The target was the Knr4/Smi1-like domain-containing protein from Paenibacillus.

Target sequence: MSKLITASLEALKKVIYNNKNFSIQRNLGFQLTCRFSFSKPVLLKEIKDFEAETELKLPEDYKFFLSLHNGMELYKDVEESAPHWHIFGVDEILDALEKFPTPEHVYVIAKFSETLICVNSDYVKQGRKDYLFDQSIYTSARDNGEPLNLSFELWLDRLLVSQGDQFWLWNGITPENLNKYFP

Starting minibinder sequence: LEEQLRRVERYVEELRAIGKMLLKDVDEAFEMLYDFVKRHLAPNGPEYLEEAEAIRDEPDKDEADRRARLLFRKILRIVLRVFLDLRYARRKQ

The two are predicted to dock like this:
Amino acid sequence: MSKLITASLEALKKVIYNNKNFSIQRNLGFQLTCRFSFSKPVLLKEIKDFEAETELKLPEDYKFFLSLHNGMELYKDVEESAPHWHIFGVDEILDALEKFPTPEHVYVIAKFSETLICVNSDYVKQGRKDYLFDQSIYTSARDNGEPLNLSFELWLDRLLVSQGDQFWLWNGITPENLNKYFP
Amino acid sequence: LEEQLRRVERYVEELRAIGKMLLKDVDEAFEMLYDFVKRHLAPNGPEYLEEAEAIRDEPDKDEADRRARLLFRKILRIVLRVFLDLRYARRKQ
């Protein structure tokens, strides 16, 4: 059981329960009106079948998330012109294994446009908590991606606090970088 | 604003073409990335051209490929973020 995942999702759901069209603030001072969807809980059999078939291990905090929602969509633009976060359920993880040529020990659990958030299954099997990696859809079997040094529960909490921002990029993206590269 | 958006949108399209080439031929993709960096980033971000030149000079092919993929991801993230920020800013009006 993850107290952090529970707290993070409960806080989010309280805020959006009273606001069908939720507004979030983005860089440069503009606002995005968005919606959310939460899938039904995973069946335990689906987790067992996934791990048996693929020989990949799901992290315990991610399994707890799946026990609440077998996937979800966050910050979905009501105007449908902007990408949004999709956090994968078990079937979507399976589909992604065939769609994206990640290394054998790596699988995708979330997507935002060309950004993939991946799990290193070997790290999970070793009991490591720093198993998340930043990757793109243009990956290869030899490309492990960039370490996030986060577990899913920590990554999700920070994602929700930042209202869907790619918070791990803050060192590389500033108002100065915006003007510097694209005056 | 609209002109900046169109320009950055073209950069996104070029980077997506490079990304698709990475799935086929890393050497060709790197040459496309090098050209992109030289044309669009070098005047205001010389560090990207410096890394691209270092990659070209790297004698270990596996290391050169790793660095090229990393450079591509860094540039893609920056350009996509700028693109999305500009799109959101346009809608503020």
């Amino acid at each position: 059981m993850s107290k952090l995942i529970t707290a993070s999702l409960e806080a989010l759901k309280k805020v959006i329960y009273n606001n069908k069209n939720f507004s979030i603030q983005r860089n440069l001072g503009f606002q995005l009106t968005c919606r959310f969807s939460f899938s039904k809980p995973v069946l335990l059999k689906e987790i067992k079948d996934f791990e048996a078939e693929t020989e990949l291990k799901l992290p315990e905090d991610y399994k707890f998330f799946l026990s609440l929602h077998n996937g979800m969509e966050l910050y979905k633009d009501v105007e449908e012109s902007a990408p949004h976060w999709h956090i994968f359920g078990v079937d979507e993880i399976l589909d992604a294994l065939e769609k994206f040529p990640t290394p054998e020990h790596v699988y995708v659990i979330a997507k935002f446009s060309e950004t993939l958030i991946c799990v290193n299954s070997d790290y999970v099997k070793q009991g490591r908590k720093d198993y998340l990696f930043d990757q793109s859809i243009y990956t290869s079997a030899r490309d492990n991606g960039e370490p996030l040094n986060l577990s899913f529960e920590l990554w999700l909490d920070r994602l929700l606090v930042s209202q869907g921002d790619q918070f791990w990029l803050w060192n590389g993206i500033t108002p100065e970088n915006l003007n510097k590269y694209f005056p | 604003l609209e002109e900046q958006l169109r320009r950055v949108e073209r950069y996104v399209e070029e980077l997506r073409a490079i990304g698709k080439m990475l799935l086929k031929d890393v050497d060709e993709a790197f040459e496309m990335l090098y050209d992109f960096v030289k044309r669009h980033l070098a005047p205001n971000g010389p560090e990207y051209l410096e890394e691209a030149e270092a990659i070209r000079d790297e004698p270990d092919k596996d290391e050169a490929d790793r660095r090229a993929r990393l450079l591509f991801r860094k540039i893609l993230r920056i350009v996509l973020r700028v693109f999305l920020d500009l799109r959101y800013a346009r809608r503020k009006q």

All structures and binding outcomes here were predicted by computation, and none was measured.

## Variant 1: positions 77 and 92

The first variant swapped R to Y at position 77 and K to R at position 92, both in the binder's fourth helix. R77 had formed a salt bridge with target D134, hydrogen-bonded to T115 and the Q135 backbone, and leaned on L169. K92 had only grazed target G29 and F30.

With these swaps, the complex was predicted to form less readily. Y77 reached target D165, Q166, L169 and I173, while R92 rested on target F30. These contacts probably failed to repay the loss of R77's polar network, and the starting design remained the incumbent.

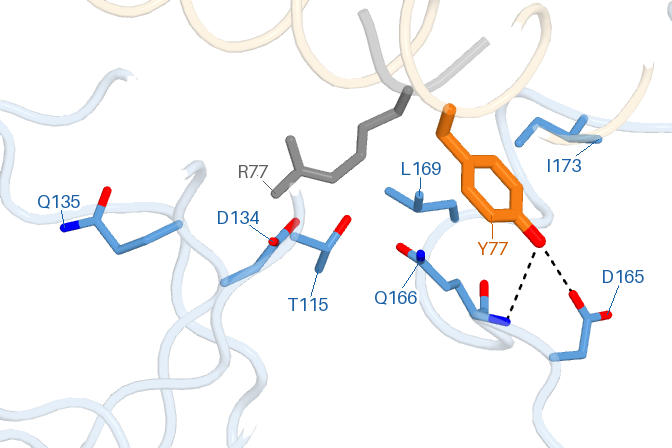
R to Y at position 77 near target T115, D134 and D165, with the old side chain gray, the new one orange and target residues blue. In every panel, a dashed line is a polar contact in that particular model; some don't hold up in repeat predictions, and the text doesn't count them.

## Variant 2: positions 19 and 87

Next came G to W at position 19 and R to Q at position 87. G19, in helix 1, had brushed target Y138, and R87, in helix 4, had hydrogen-bonded to the target's S81 backbone.

Predicted binding strength shrank sharply. No reliable complex emerged, leaving no contacts to inspect. Tryptophan may not have fitted where glycine sat, though either swap could have been responsible.

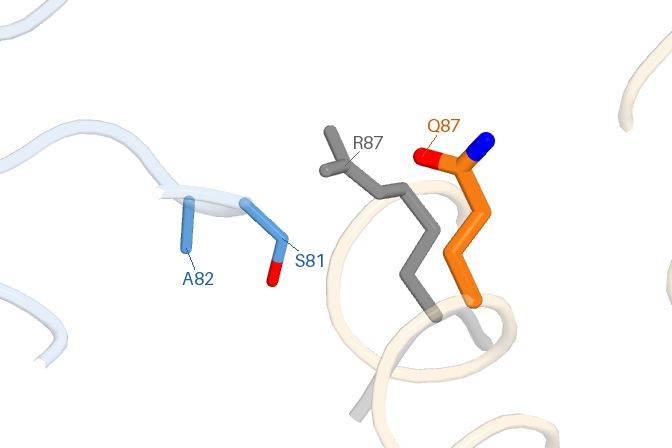
R to Q at position 87, beside target S81 and A82.

## Variant 3: positions 20 and 73

This variant paired K to R at position 20 with R to I at position 73. K20 had skimmed target Y138, while R73, in helix 4, had lain against target Q135, S136 and G145 and paired with D143.

The modelled effect on binding was negative. R20 stayed marginal, and I73 touched target S136 and T139. Isoleucine cannot form a salt bridge, which made position 73 the likelier cause.

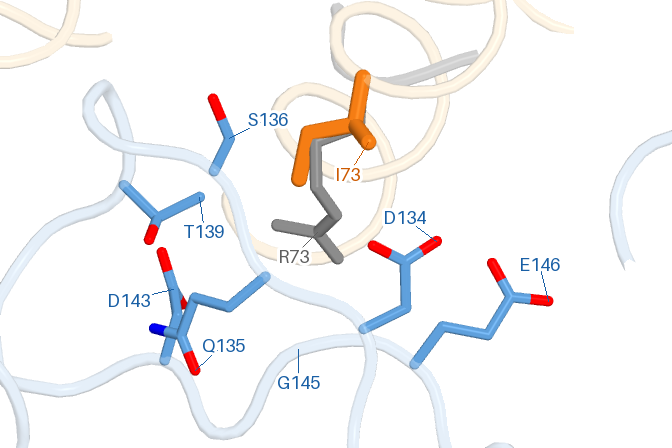
R to I at position 73, with target S136, T139 and D143.

## Variant 4: positions 7 and 62

The swaps were R to F at position 7 and D to S at position 62. R7, in helix 1, had hydrogen-bonded to the target's P183 backbone, and D62, in helix 4, had paired with target R142.

The variant roughly matched the incumbent as a predicted binder and was not kept. Neither new residue held a lasting contact, suggesting that both original interactions were dispensable.

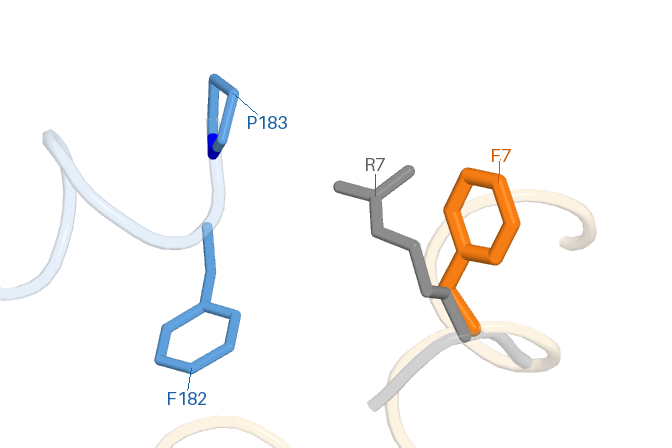
R to F at position 7, with target F182 and P183.

## Variant 5: positions 19 and 82

Here G to Y at position 19 came with V to M at position 82. G19 had sat at the edge of target Y138, and V82, in helix 4, had nestled against target L178 and F182.

The computed takeaway was that binding deteriorated badly. The binder could not be placed with confidence. Both swaps enlarged a side chain, so crowding was plausible at either site.

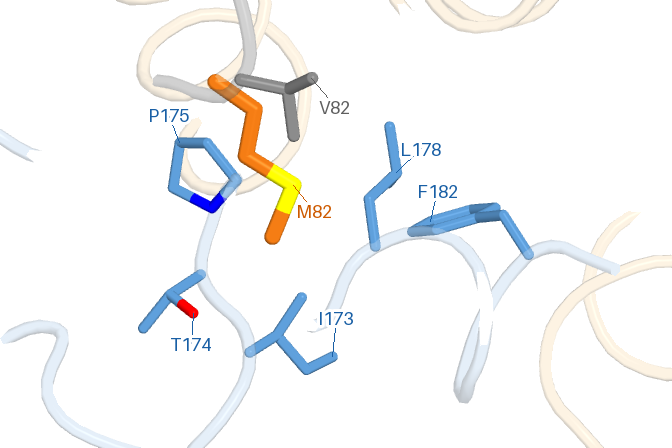
V to M at position 82, with target I173, L178 and F182.

## Variant 6: positions 73 and 82

This variant changed R to Q at position 73 and V to L at position 82. R73 had supplied the salt bridge to target D143, and V82 had touched target L178 and F182.

The pair was a predicted loss for binding. Q73 hydrogen-bonded to target D134 and T139, and L82 kept valine's partners. Neutral hydrogen bonds may have been a poor substitute for a positive charge on this acidic patch, although leucine's extra bulk could also have mattered.

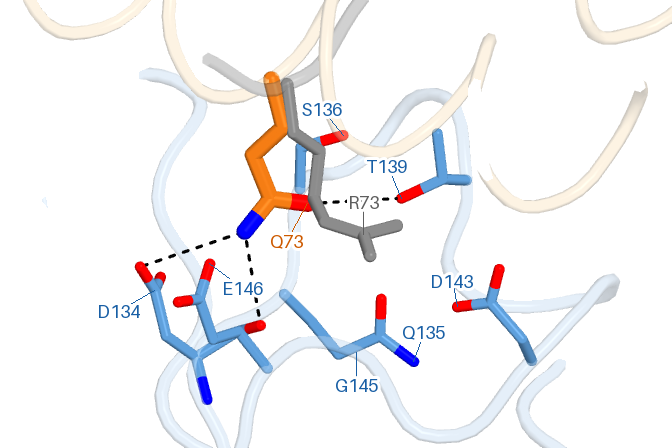
R to Q at position 73, among target D134, T139 and D143.

## Variant 7: positions 19 and 70

Two charges arrived with G to D at position 19 and L to R at position 70. The old residues had made only glancing contact, G19 with target Y138 and L70, in helix 4, with target E146.

The complex was expected to form far less readily. D19 met target T139 and R70 paired with target E146, but the binder shifted. Its R16, L23 and R69 lost their respective holds on target E114, Y138 and D143. As with the other replacements for G19, there may have been too little room for a side chain.

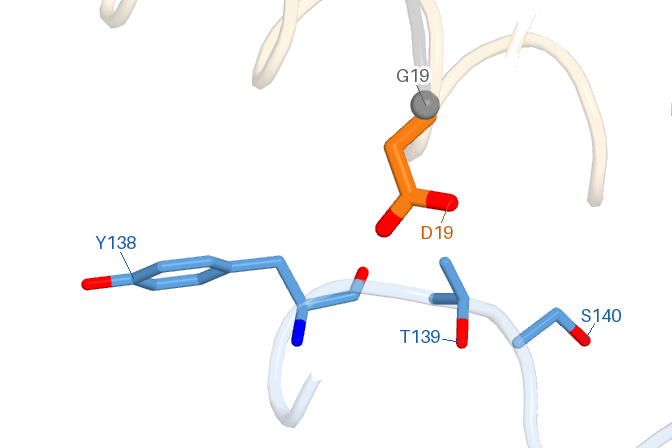
G to D at position 19 near target Y138 and T139, with the old binder laid onto the new pose.

## Variant 8: positions 73 and 78

Helix 4 received R to H at position 73 and I to L at position 78. R73 had paired with target D143, and I78 had rested on target I173 and F182.

Computed binding strength fell. H73 hydrogen-bonded to target D134 and the S136 backbone, while L78 left target F182 to lie on L169, G172 and I173. Binder R77 also lost its bonds to target T115 and Q135. Histidine is mostly neutral, so the missing charge at 73 was again a suspect.

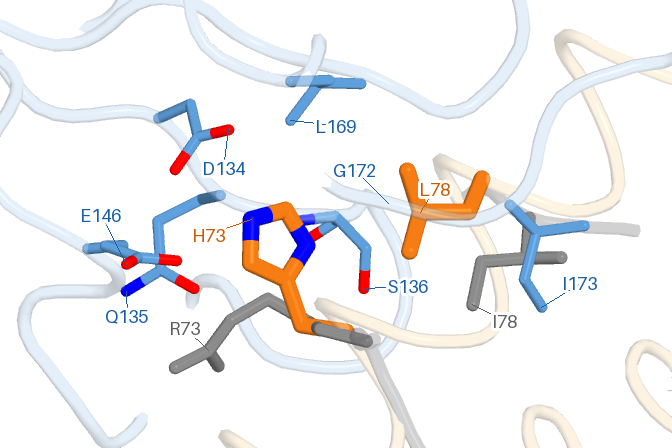
R to H at position 73 and I to L at position 78, with target D134, S136, L169 and I173.

## Variant 9: positions 16 and 72

The next pair was R to E at position 16 and F to I at position 72. R16, in helix 1, had formed a salt bridge with target E114, and F72, in helix 4, had pressed against target Y138.

The predicted effect on binding was strongly negative. E16 merely brushed target Y138, I72 had no stable partner, and binder R91 lost its bridges to target D77 and E79. Reversing the charge facing E114 probably hurt, as may have the loss of the aromatic ring.

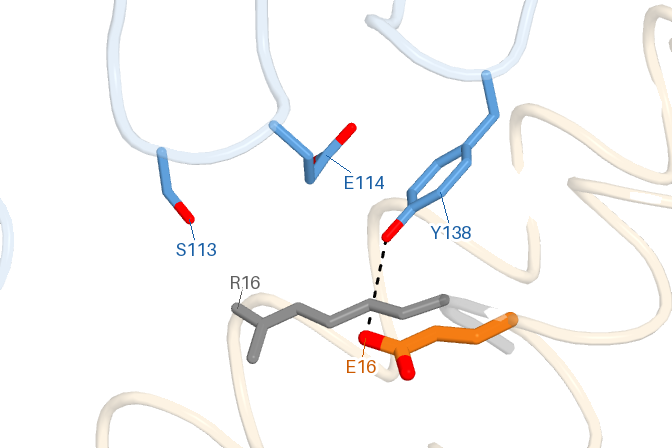
R to E at position 16, with target E114 and Y138.

## Variant 10: positions 7 and 41

This variant tried R to I at position 7 and L to M at position 41. R7 had bonded to the target's P183 backbone, while L41, in helix 2, had no consistent contact.

In the prediction, the variant bound about as well as the incumbent, which stayed. I7 made no lasting contact and M41 just reached target Y181. Once more, R7's hydrogen bond seemed to contribute little.

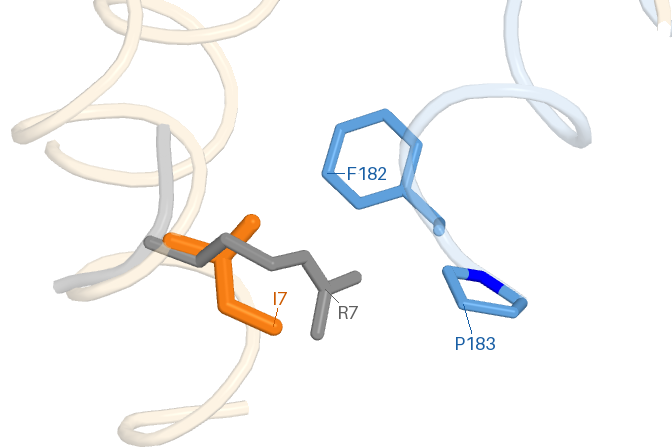
R to I at position 7, with target F182 and P183.

## Variant 11: positions 77 and 92

The swaps were R to H at position 77 and K to Q at position 92. R77 had engaged target T115, D134, Q135 and L169, whereas K92 had scarcely met target G29 and F30.

The takeaway was that predicted binding improved, and this variant became the incumbent. H77 gave up the salt bridge but, unlike tyrosine, kept the hydrogen bond to target T115. Q92 settled against target F30 and Q31 and bonded to the Q31 backbone. Binder L23 and R69 also gained contacts with target R142. A more compact residue at 77, the new bond at 92, or both could have helped.

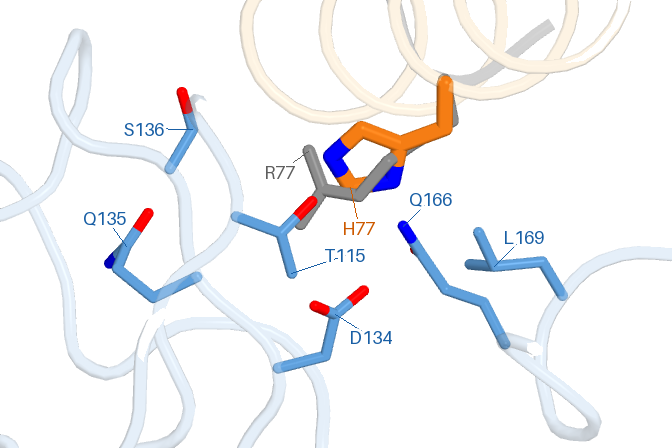
R to H at position 77, with target T115, D134 and L169.

## Variant 12: positions 7 and 81

The new incumbent received R to W at position 7 and R to V at position 81. R7 had bonded to the target's P183 backbone, and R81, in helix 4, had paired with target D165.

These swaps were a modelled loss for binding. W7 found no stable partner, and V81 touched target N27, which lost its hydrogen bond to binder D85. Since position 7 had tolerated other hydrophobic residues, the broken D165 salt bridge was the likelier cause.

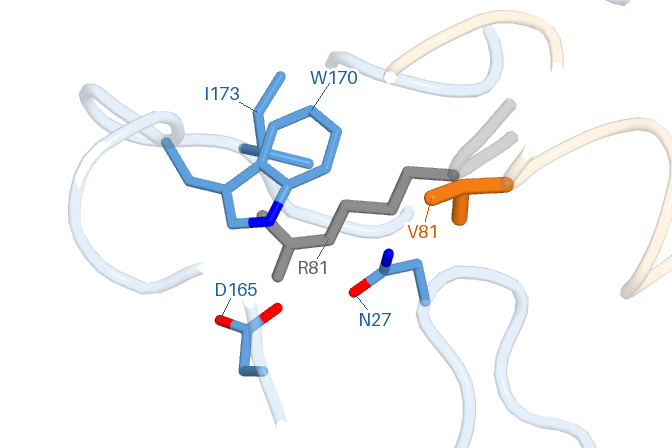
R to V at position 81, with target N27 and D165.

## Variant 13: positions 7 and 16

R to W at position 7 returned alongside R to A at position 16. These helix 1 arginines had held the target's P183 backbone and E114, respectively.

The complex was predicted to form much less readily, and no trustworthy arrangement was found. Contacts therefore could not explain the result, but both variants lacking R16 had fared very poorly, pointing to its salt bridge.

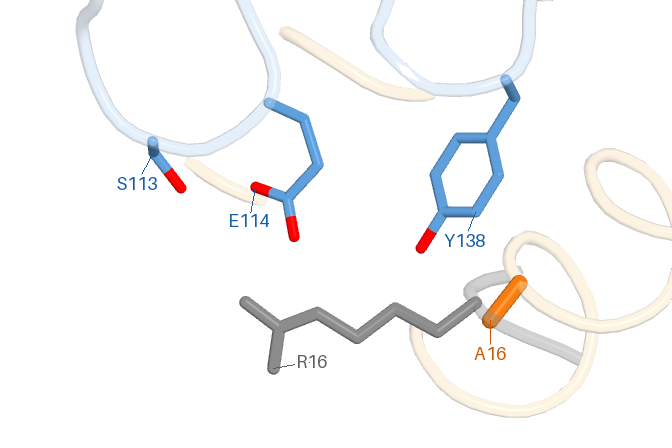
R to A at position 16, with target S113, E114 and Y138.

## Variant 14: positions 11 and 84

This variant made the swaps Y to F at position 11 and L to V at position 84. Y11, in helix 1, had leaned on target F182, and L84, in helix 4, had spanned target P83 and F112.

Expected binding strength shrank. F11 kept its partner, but V84 reached only target P83, and binder E47 lost its hydrogen bond to target Y181. Valine was probably too short to fill this hydrophobic site.

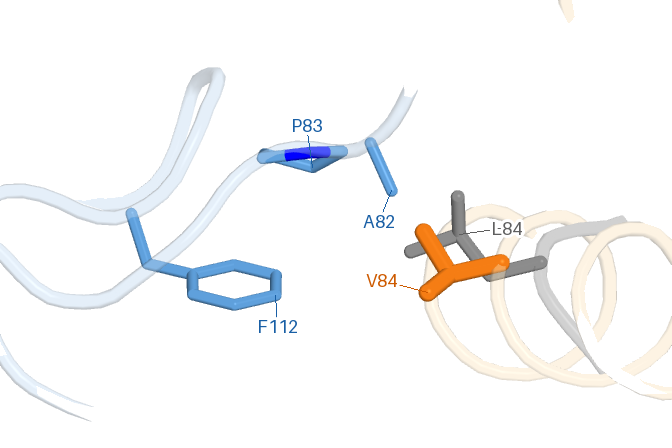
L to V at position 84, with target P83 and F112.

## Variant 15: positions 70 and 77

Next were L to A at position 70 and H to S at position 77. In the incumbent, L70 had rested on target E146, while H77 had bonded to target T115 and touched L169.

The computed effect on binding was positive, and both swaps were carried forward. A70 still touched target E146, and S77 hydrogen-bonded to target T115 and Q166. Binder R66 and R87 gained salt bridges to target E146 and E80, respectively. Smaller side chains may have let helix 4 settle more comfortably, though neither swap was tested alone.

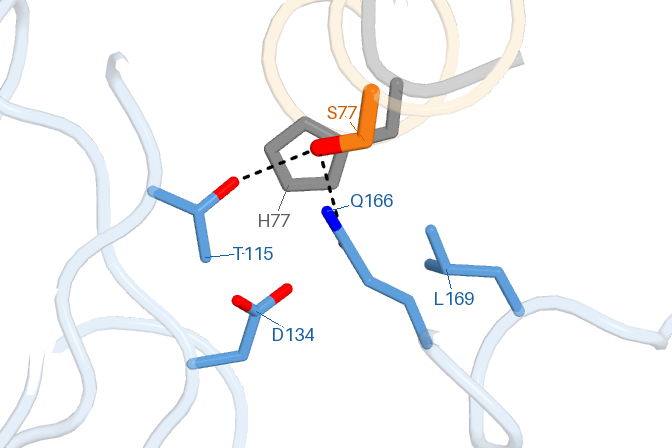
H to S at position 77, with target T115, Q166 and L169.

## Variant 16: positions 85 and 92

Late in helix 4 came D to N at position 85 and Q to L at position 92. D85 had paired with target R26 and hydrogen-bonded to N27. Q92 had touched target F30 and bonded to the Q31 backbone.

The incumbent was predicted to remain the better binder. N85 only grazed target N27, and L92 retained just target F30. One swap removed a charge and the other a hydrogen-bonding amide, so either could have caused the decline.

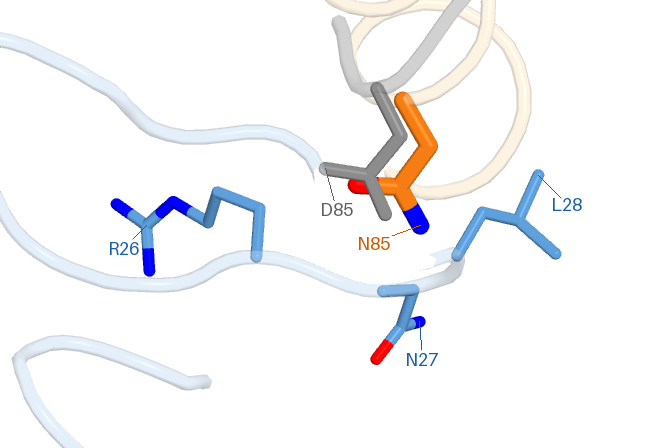
D to N at position 85, with target R26 and N27.

## Variant 17: positions 48 and 69

This variant combined Y to F at position 48 with R to S at position 69. Y48, in helix 3, had touched target I173. R69, in helix 4, had lain against target T139 and R142 and paired with D143.

The takeaway was that modelled binding held about steady, so the incumbent stayed. F48 met target Y181, and S69 kept only target T139. New contacts from binder L22 and V26 to target R142 may have offset the losses.

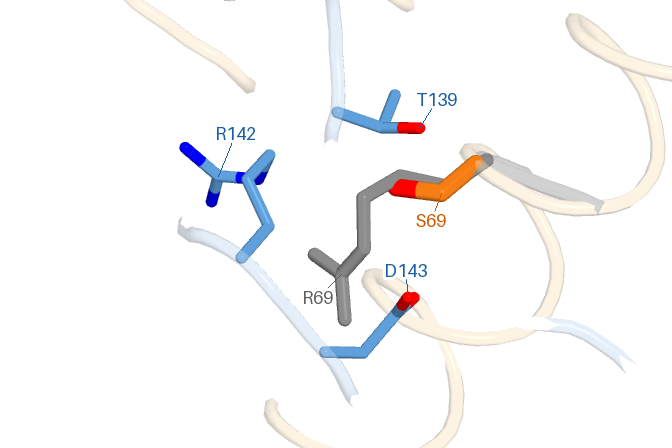
R to S at position 69, with target T139, R142 and D143.

## Variant 18: positions 11 and 89

The swaps were Y to N at position 11 and A to Y at position 89. Y11 had rested on target F182, and A89, in helix 4, on target F30.

The pair was predicted to be roughly binding-neutral and was not adopted. N11 hardly reached target F182, Y89 covered target L28 and F30, and binder Y88 lost contact with target R26. Packing gained in one place may have balanced packing lost elsewhere.

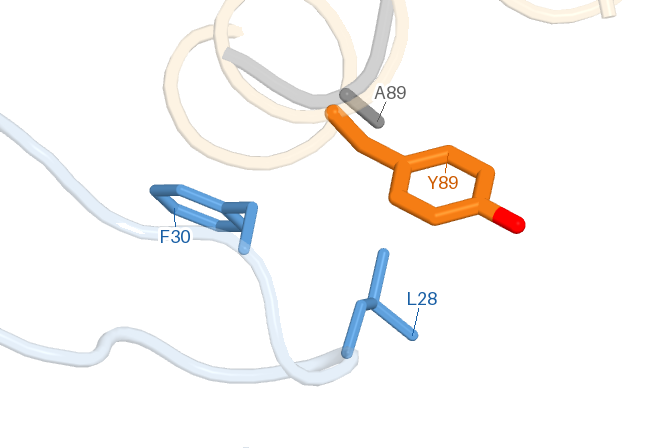
A to Y at position 89, with target L28 and F30.

## What this target wants

The best design was variant 15, predicted to bind far better than the start. It carried L to A at position 70, R to S at position 77 and K to Q at position 92.

Final sequence: LEEQLRRVERYVEELRAIGKMLLKDVDEAFEMLYDFVKRHLAPNGPEYLEEAEAIRDEPDKDEADRRARALFRKILSIVLRVFLDLRYARRQQ

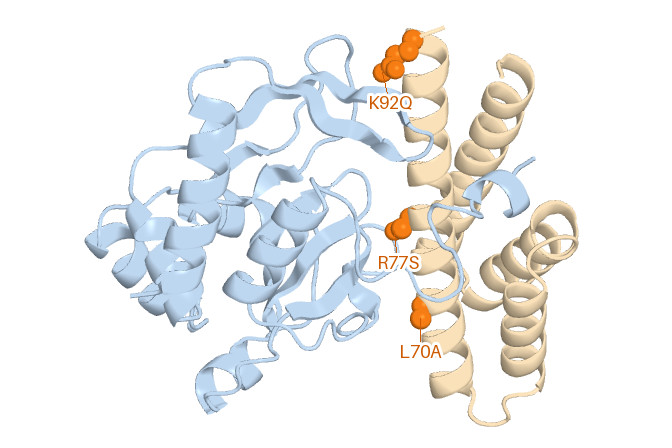
The final complex, with the target pale blue, the binder pale orange and side chains that differ from the start as orange spheres.

Helix 4 carried most of the modelled interface, supported by helix 1. Because swaps came in pairs, the preferences at individual positions are inferences.

The predictions favored complementary charges: arginine at binder positions 16, 73 and 81, facing target E114, D143 and D165, and aspartate at 85, facing target R26. They also favored keeping the hydrophobic fit of F72 on target Y138, I78 and V82 around target F182, and L84 across target P83 and F112. Position 77 did best with a small residue able to hydrogen-bond to target T115, accompanied by alanine at 70 and a glutamine at 92 that reached the target's backbone. Binder positions 7, 41, 48, 62, 69 and 89 appeared more forgiving.

Above all, the predictions argued against replacing binder G19 with a bulky or acidic residue and against giving up R16. They also disfavored neutralizing positions 73, 81 or 85, enlarging 82, shortening 84, or placing a ring as large as tyrosine's at 77.